A methionine on a helix of ClpS lies in the midst of this binding site, with a loop on one side and a helical surface on the other. The target is the ATP-dependent Clp protease adapter protein ClpS from Alcaligenaceae, and the binder is a nanobody. Structures and outcomes alike are computed, with no binding measured.

Target sequence: MSTNTTIDKEKLKAELTVDMVPPPLYQVIMLNDDFTTMDFVVDVLMHVFRKSADEAERIMLTIHYQGRAVCGIYPKDIAATRIHQVHQLAQQAQHPLKCIMEPVPA

Starting nanobody: QVQLQESGGGLVQPGGSLRLSCAASGSSISSYYMGWYRQVPGKERELVATISSSGRTNFADSARGRFTISRGNAKNTVYLQMNNLKPEDTAVYYCWSIRSILGGSDTWGQGTQVTVSS

Numbering runs sequentially along each chain, without an antibody scheme. The methionine is the target's Met38, and the nanobody's CDR3 runs past it, reaching the loop from Asn32 to Thr37 and the helical His64 and Tyr65. CDR2 faces acidic target residues, including Asp39 and Glu57. Every mutation below is in the nanobody, and each variant is compared with the parent sequence, the best design up to that point.

The first variant changes Ile98 to Tyr and Ile101 to Leu, both in CDR3. Ile98 rests against the target's Met38 and His64, and Ile101 against Asp34 and Phe35. The pair is predicted to weaken binding. Tyr98 keeps the same partners, but Leu101 holds only Phe35. The binder's Ser100 also loses its backbone hydrogen bond to Met38, and Leu102 its contact with Met60, so the new shapes may displace CDR3.

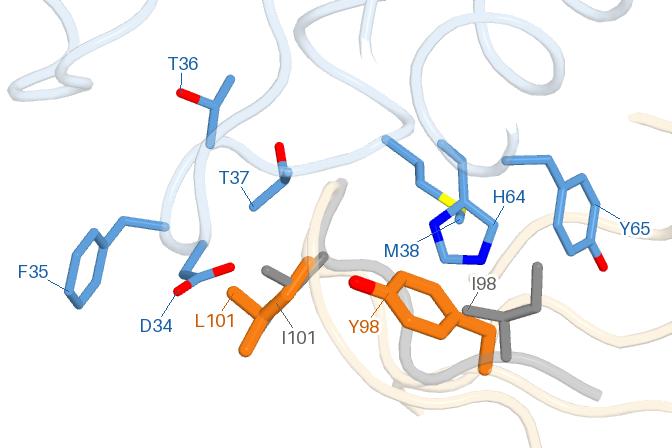
Ile98 to Tyr and Ile101 to Leu near the target's Phe35, Met38 and His64, with old side chains gray, new ones orange and target residues blue. These views use one predicted model apiece and draw its polar contacts as dashes; a bond that most other predictions lack is treated as absent in the text.

Now Tyr33 goes to Leu in CDR1, and Ser100 to Glu in CDR3. The tyrosine lies against the target's Met38, Glu57 and Met60 and hydrogen-bonds to Glu57, while the serine bonds to Met38 backbone to backbone. These mutations are predicted to stabilize the complex, and both enter the parent sequence. Leu33 only grazes the tyrosine's partners, and Glu100 keeps the backbone bond despite sitting near the negative Asp39. Elsewhere, the binder's Leu47 meets Leu61, Phe59 bonds to Asp54, and Asn58 shifts its hydrogen bond from Glu57 to Asp54. A smaller residue at position 33 may let this face settle differently, though neither mutation is tested alone.

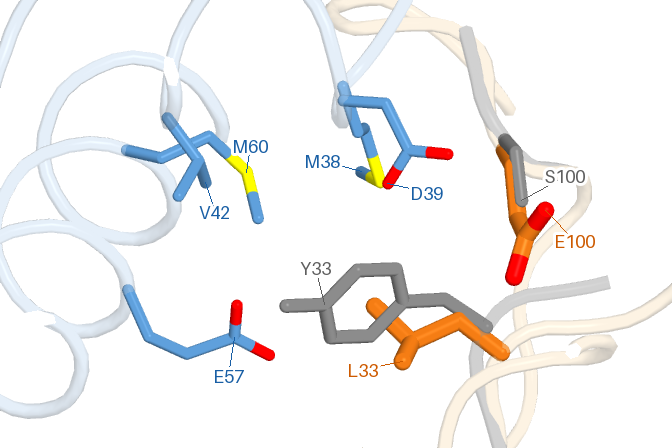
Tyr33 to Leu and Ser100 to Glu, with the target's Met38, Asp39, Glu57 and Met60.

Consider Leu102 to Ile with Gly104 to Leu. Leu102 nestles among the target's Asn32, Val41, Met60 and Ile63, its backbone bonded to Thr36 and His64, whereas Gly104 just brushes His64. The change is predicted to destabilize the complex severely. No reliable binding arrangement emerges, so new contacts cannot be read. Isoleucine's branch near the backbone may fit this largely hydrophobic pocket poorly, or position 104 may lack room.

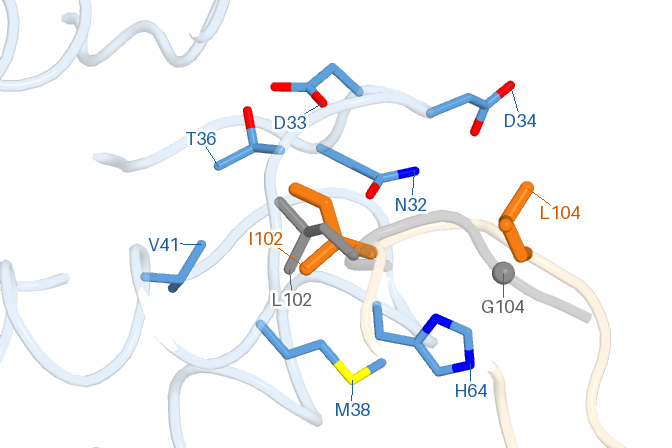
Leu102 to Ile and Gly104 to Leu, with the target's Asn32, Thr36, Val41 and His64.

Another variant takes Phe59 to Asp in CDR2 and Ile101 to Thr. The Phe59 backbone bonds to the target's Asp54, and Ile101 now touches Phe35 and Thr37. Binding is predicted to weaken greatly. Thr101 keeps Phe35 and bonds to the Asp34 backbone, but Asp59 makes no lasting contact, and the binder's Leu47 and Asn58 lose their holds on Leu61, Ala53 and Asp54. An added negative charge near an acidic surface could contribute, as could the smaller nonpolar surface at 101.

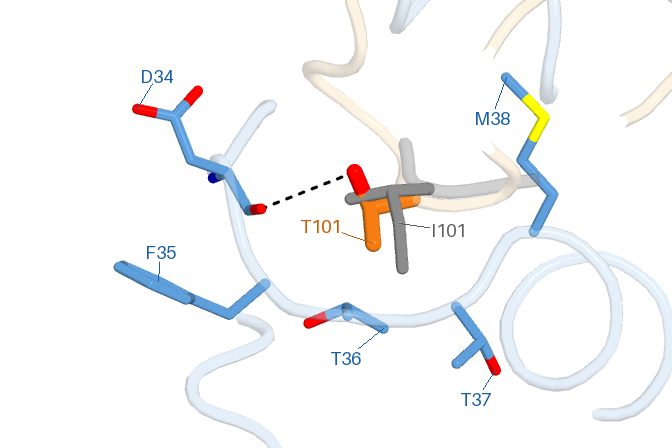
Ile101 to Thr, with the target's Asp34, Phe35 and Thr37.

Thr50 to Asn, in CDR2, comes with Gly104 to His. Thr50 both leans on the target's Glu57 and hydrogen-bonds to it, while Gly104 lies at the edge of His64. This combination is predicted to be very harmful. Asn50 retains the bond without the close fit, and the His104 backbone bonds to His64. The binder's Leu47 and Asn58 again lose Leu61, Ala53 and Asp54, suggesting that the new CDR3 bond cannot offset a loosened neighboring face.

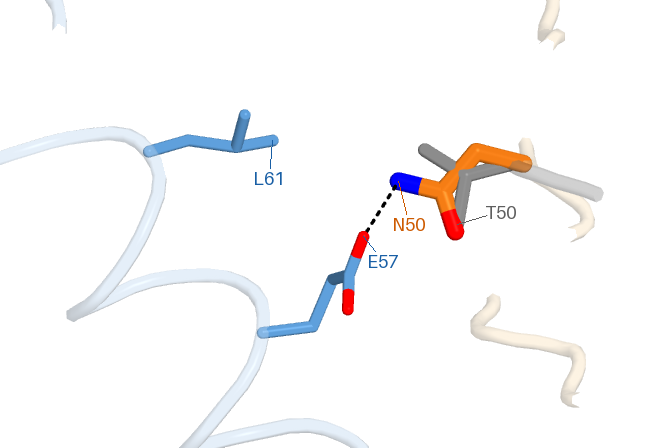
Thr50 to Asn, with the target's Glu57 and Leu61.

Next come Asn58 to Ser in CDR2 and Gly103 to Ser in CDR3. Asn58 bonds to the target's Asp54 and the Ala53 backbone and touches Glu57, while Gly103 shares a backbone hydrogen bond with Asp33. The variant is predicted to be harmless but no better, and the parent sequence stays. Ser58 touches Asp54 and Glu57 without hydrogen bonds, while Ser103 adds bonds to Asp34 and the Asp33 backbone. Gains and losses may cancel.

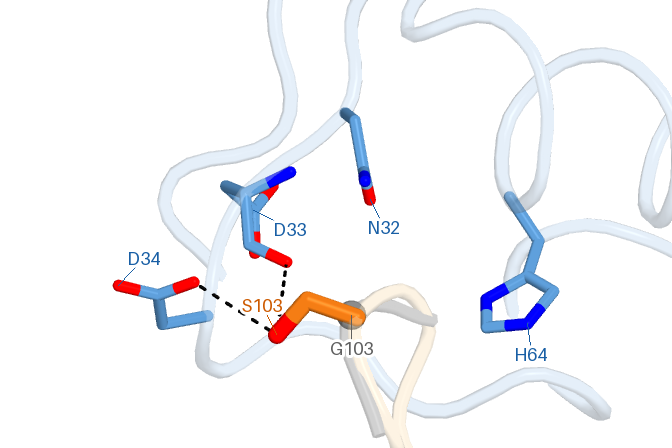
Gly103 to Ser, with the target's Asn32, Asp33 and Asp34.

The same positions now change differently, Asn58 to Ala and Gly103 to Asn, starting from those same contacts around Asp54 and Asp33. This pair is predicted to strengthen binding, and both mutations are carried forward. Ala58 touches only Glu57. Asn103 keeps the backbone bond and also lies against the target's Asn32 and Asp34, hydrogen-bonding to both. The binder's Leu33 closes on Met38, and Arg56 on Val42. An amide, able to donate and accept hydrogen bonds, plausibly suits this polar loop, although Ala58 may share the credit.

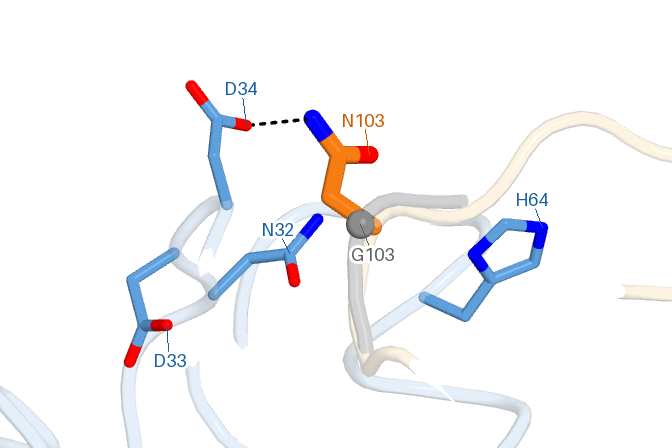
Gly103 to Asn, with the target's Asn32, Asp33 and Asp34.

Take Ala58 to Tyr and Glu100 to Asp. Ala58 sits against the target's Glu57, and Glu100 bonds backbone to backbone with Met38. A large destabilization of the complex is predicted. Tyr58 reaches Asp54 as well as Glu57, and Asp100 bonds to the Met38 backbone while remaining near Asp39. However, the binder's Leu47 leaves Leu61, Phe59 loses its bond to Asp54, and Arg64 fits less closely there. The bulky ring may be prying this face away.

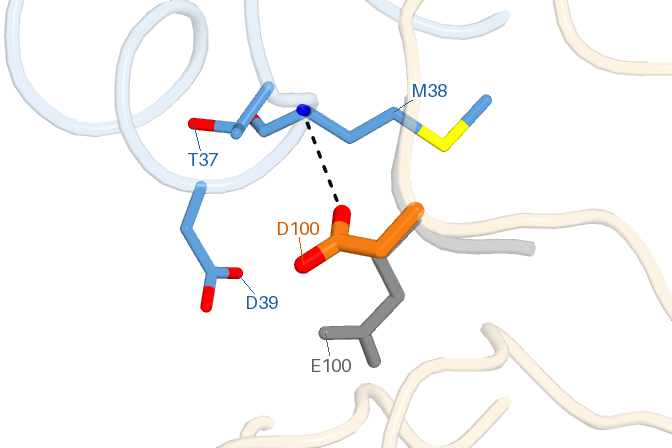
Glu100 to Asp, with the target's Thr37, Met38 and Asp39.

Arg56 to Asp, in CDR2, is paired with Asn103 to Asp. Arg56 forms salt bridges with the target's Asp39 and Glu57 and touches Val42, while Asn103 bonds to Asn32 and Asp34. The result is predicted to be harmful. Asp56 finds no stable partner, and Asp103 stays in place but loses the Asp34 bond. Both put negative charge near target carboxylates, so lost attraction and added repulsion are likely causes.

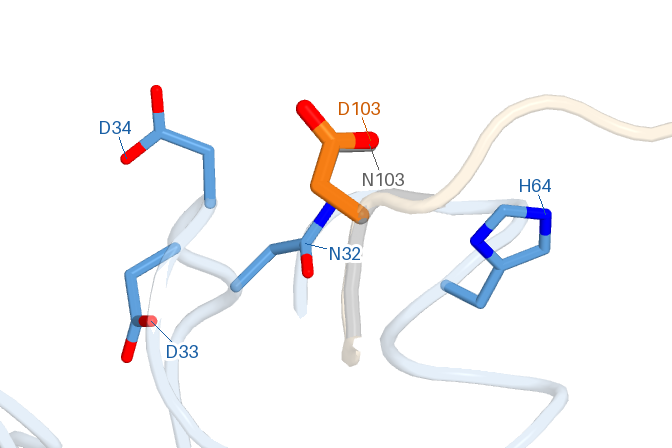
Asn103 to Asp, with the target's Asn32, Asp33 and Asp34.

In another variant, Leu33 goes to Ile and Arg56 to Gly. Leu33 contacts the target's Met38, and Arg56 bridges Asp39 and Glu57. Here binding is predicted to weaken sharply. Ile33 still reaches Met38, but Gly56 has no consistent contact, and the binder's Ile101 slips off Thr37. The missing salt bridges probably matter, yet reversing this charge cost less in the previous variant, so Ile33 or glycine's flexibility may contribute.

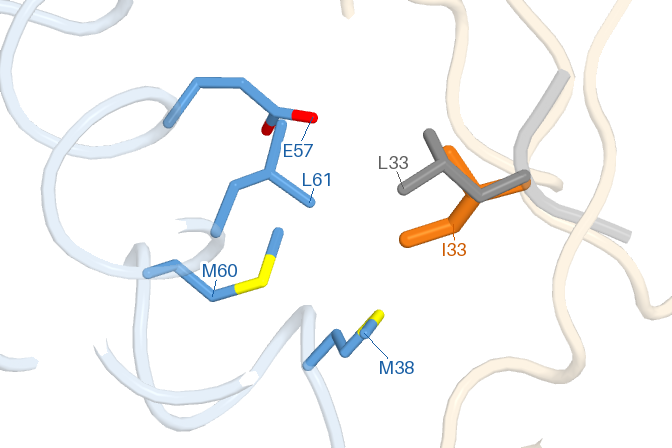
Leu33 to Ile, with the target's Met38, Glu57 and Met60.

Phe59 to Leu accompanies Asp106 to Glu in CDR3. Phe59 offers its backbone to the target's Asp54, while Asp106 lies against His64 and Tyr65 and bonds to both. The mutations are predicted to destabilize the complex. Leu59 preserves the backbone bond, but Glu106 engages only Tyr65. Its extra methylene may carry the carboxylate beyond the spot where it can reach both rings.

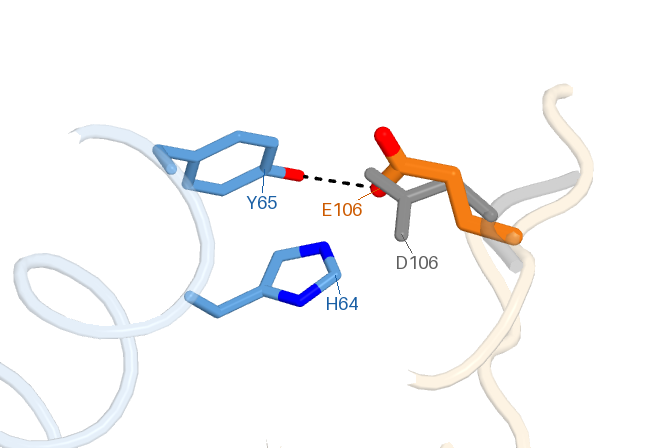
Asp106 to Glu, with the target's His64 and Tyr65.

Ile101 to Leu and Gly104 to His now appear together. Ile101 covers the target's Phe35 and Thr37, and Gly104 skims His64. They are predicted to be strongly harmful. Leu101 keeps only Thr37, His104 makes little contact, and the binder's Asn103 loses its bond to Asn32. Either substitution could distort the tip of CDR3.

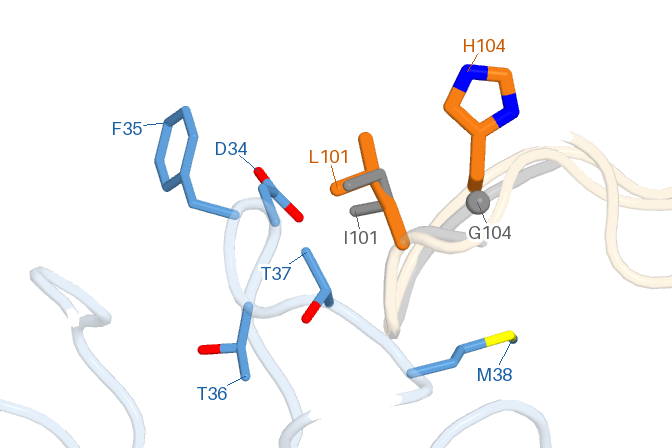
Ile101 to Leu and Gly104 to His, with the target's Asp34, Phe35 and Thr37.

Suppose Ile98 goes to Leu and Ile101 to Thr. The first isoleucine touches the target's Met38 and His64, the second Phe35 and Thr37. Much weaker binding is predicted. Leu98 keeps both partners, but Thr101 only skirts the target loop, and the binder's Leu33 loses Met38. Threonine branches like isoleucine but is smaller and more polar, probably a poorer match for Phe35.

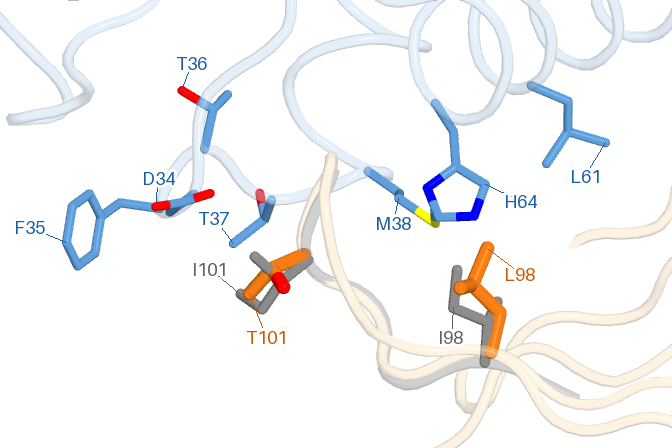
Ile98 to Leu and Ile101 to Thr, with the target's Phe35, Thr37, Met38 and His64.

Arg56 to His and Asp106 to Tyr replace the residues that bond to the target's Asp39 and Glu57, and to His64 and Tyr65, respectively. The complex is predicted to be greatly destabilized. The model cannot place this nanobody with confidence, so any explanation is tentative. Histidine lacks arginine's reach and dependable charge, and tyrosine puts a large ring where a compact carboxylate fitted.

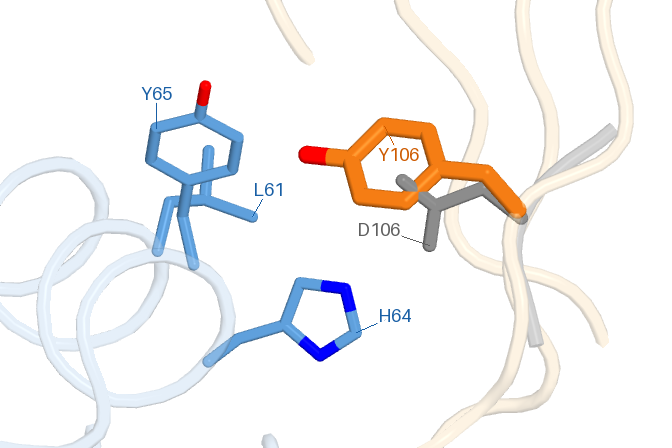
Asp106 to Tyr, with the target's Leu61, His64 and Tyr65.

Glu100 to Thr is combined with a reversion, Asn103 to Gly. Glu100 bonds to the target's Met38 backbone near Asp39, and Asn103 engages Asn32, Asp33 and Asp34. This variant is predicted to weaken binding considerably. Both backbone bonds survive and the acidic pairing with Asp39 disappears, but the side-chain contacts with Asn32 and Asp34 are gone. That supports a role for the asparagine, without isolating it.

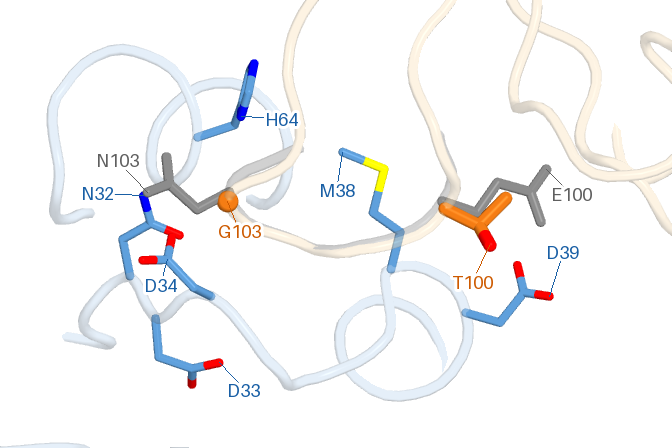
Glu100 to Thr and Asn103 to Gly, with the target's Asn32, Asp34, Met38 and Asp39.

Ile101 to Thr is also tried with Asn103 to Tyr, altering the contacts with the target's Phe35 and Thr37 and with Asn32 through Asp34. The effect is predicted to be very harmful. Thr101 merely grazes Thr36 and Met38, and Tyr103 rests on Asp34 with none of the former hydrogen bonds. CDR3 seems to lose both its nonpolar and its polar fit to the loop.

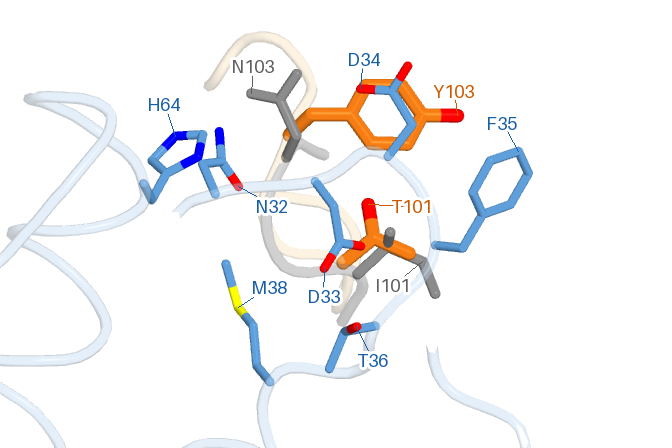
Ile101 to Thr and Asn103 to Tyr, with the target's Asn32, Asp34, Phe35 and Thr36.

The best design overall carries Tyr33 to Leu, Asn58 to Ala, Ser100 to Glu and Gly103 to Asn. It is predicted to bind far better than the starting nanobody, through a confidently modelled interface.

Final nanobody: QVQLQESGGGLVQPGGSLRLSCAASGSSISSYLMGWYRQVPGKERELVATISSSGRTAFADSARGRFTISRGNAKNTVYLQMNNLKPEDTAVYYCWSIREILNGSDTWGQGTQVTVSS

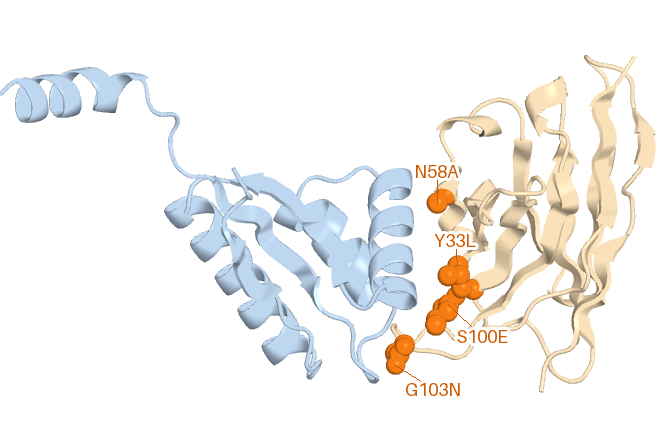
The whole final complex, with the target pale blue, the binder pale orange and side chains that differ from the start as orange spheres.

The predictions favor a CDR3 closely fitted to ClpS, although paired mutations leave each position's share uncertain. Leu102 fills the pocket by the target's Val41, Met60 and Ile63, Ile101 covers Phe35 and Thr37, and Ile98 and CDR1's Leu33 meet Met38. Polar partners complete the fit: a neutral amide at binder position 103 for Asn32 and Asp34, and a short carboxylate at 106 for His64 and Tyr65. Glu100 supplies a backbone bond to Met38, though its side chain's role is unexplained.

In CDR2, the predictions favor Arg56 for the target's Asp39 and Glu57, Thr50 and a small residue at 58 against Glu57, and Phe59 with its backbone bonded to Asp54. They argue against acids at binder positions 56, 59 and 103, bulk at 58, 103 and 104, and the assumption that leucine and isoleucine are interchangeable in CDR3.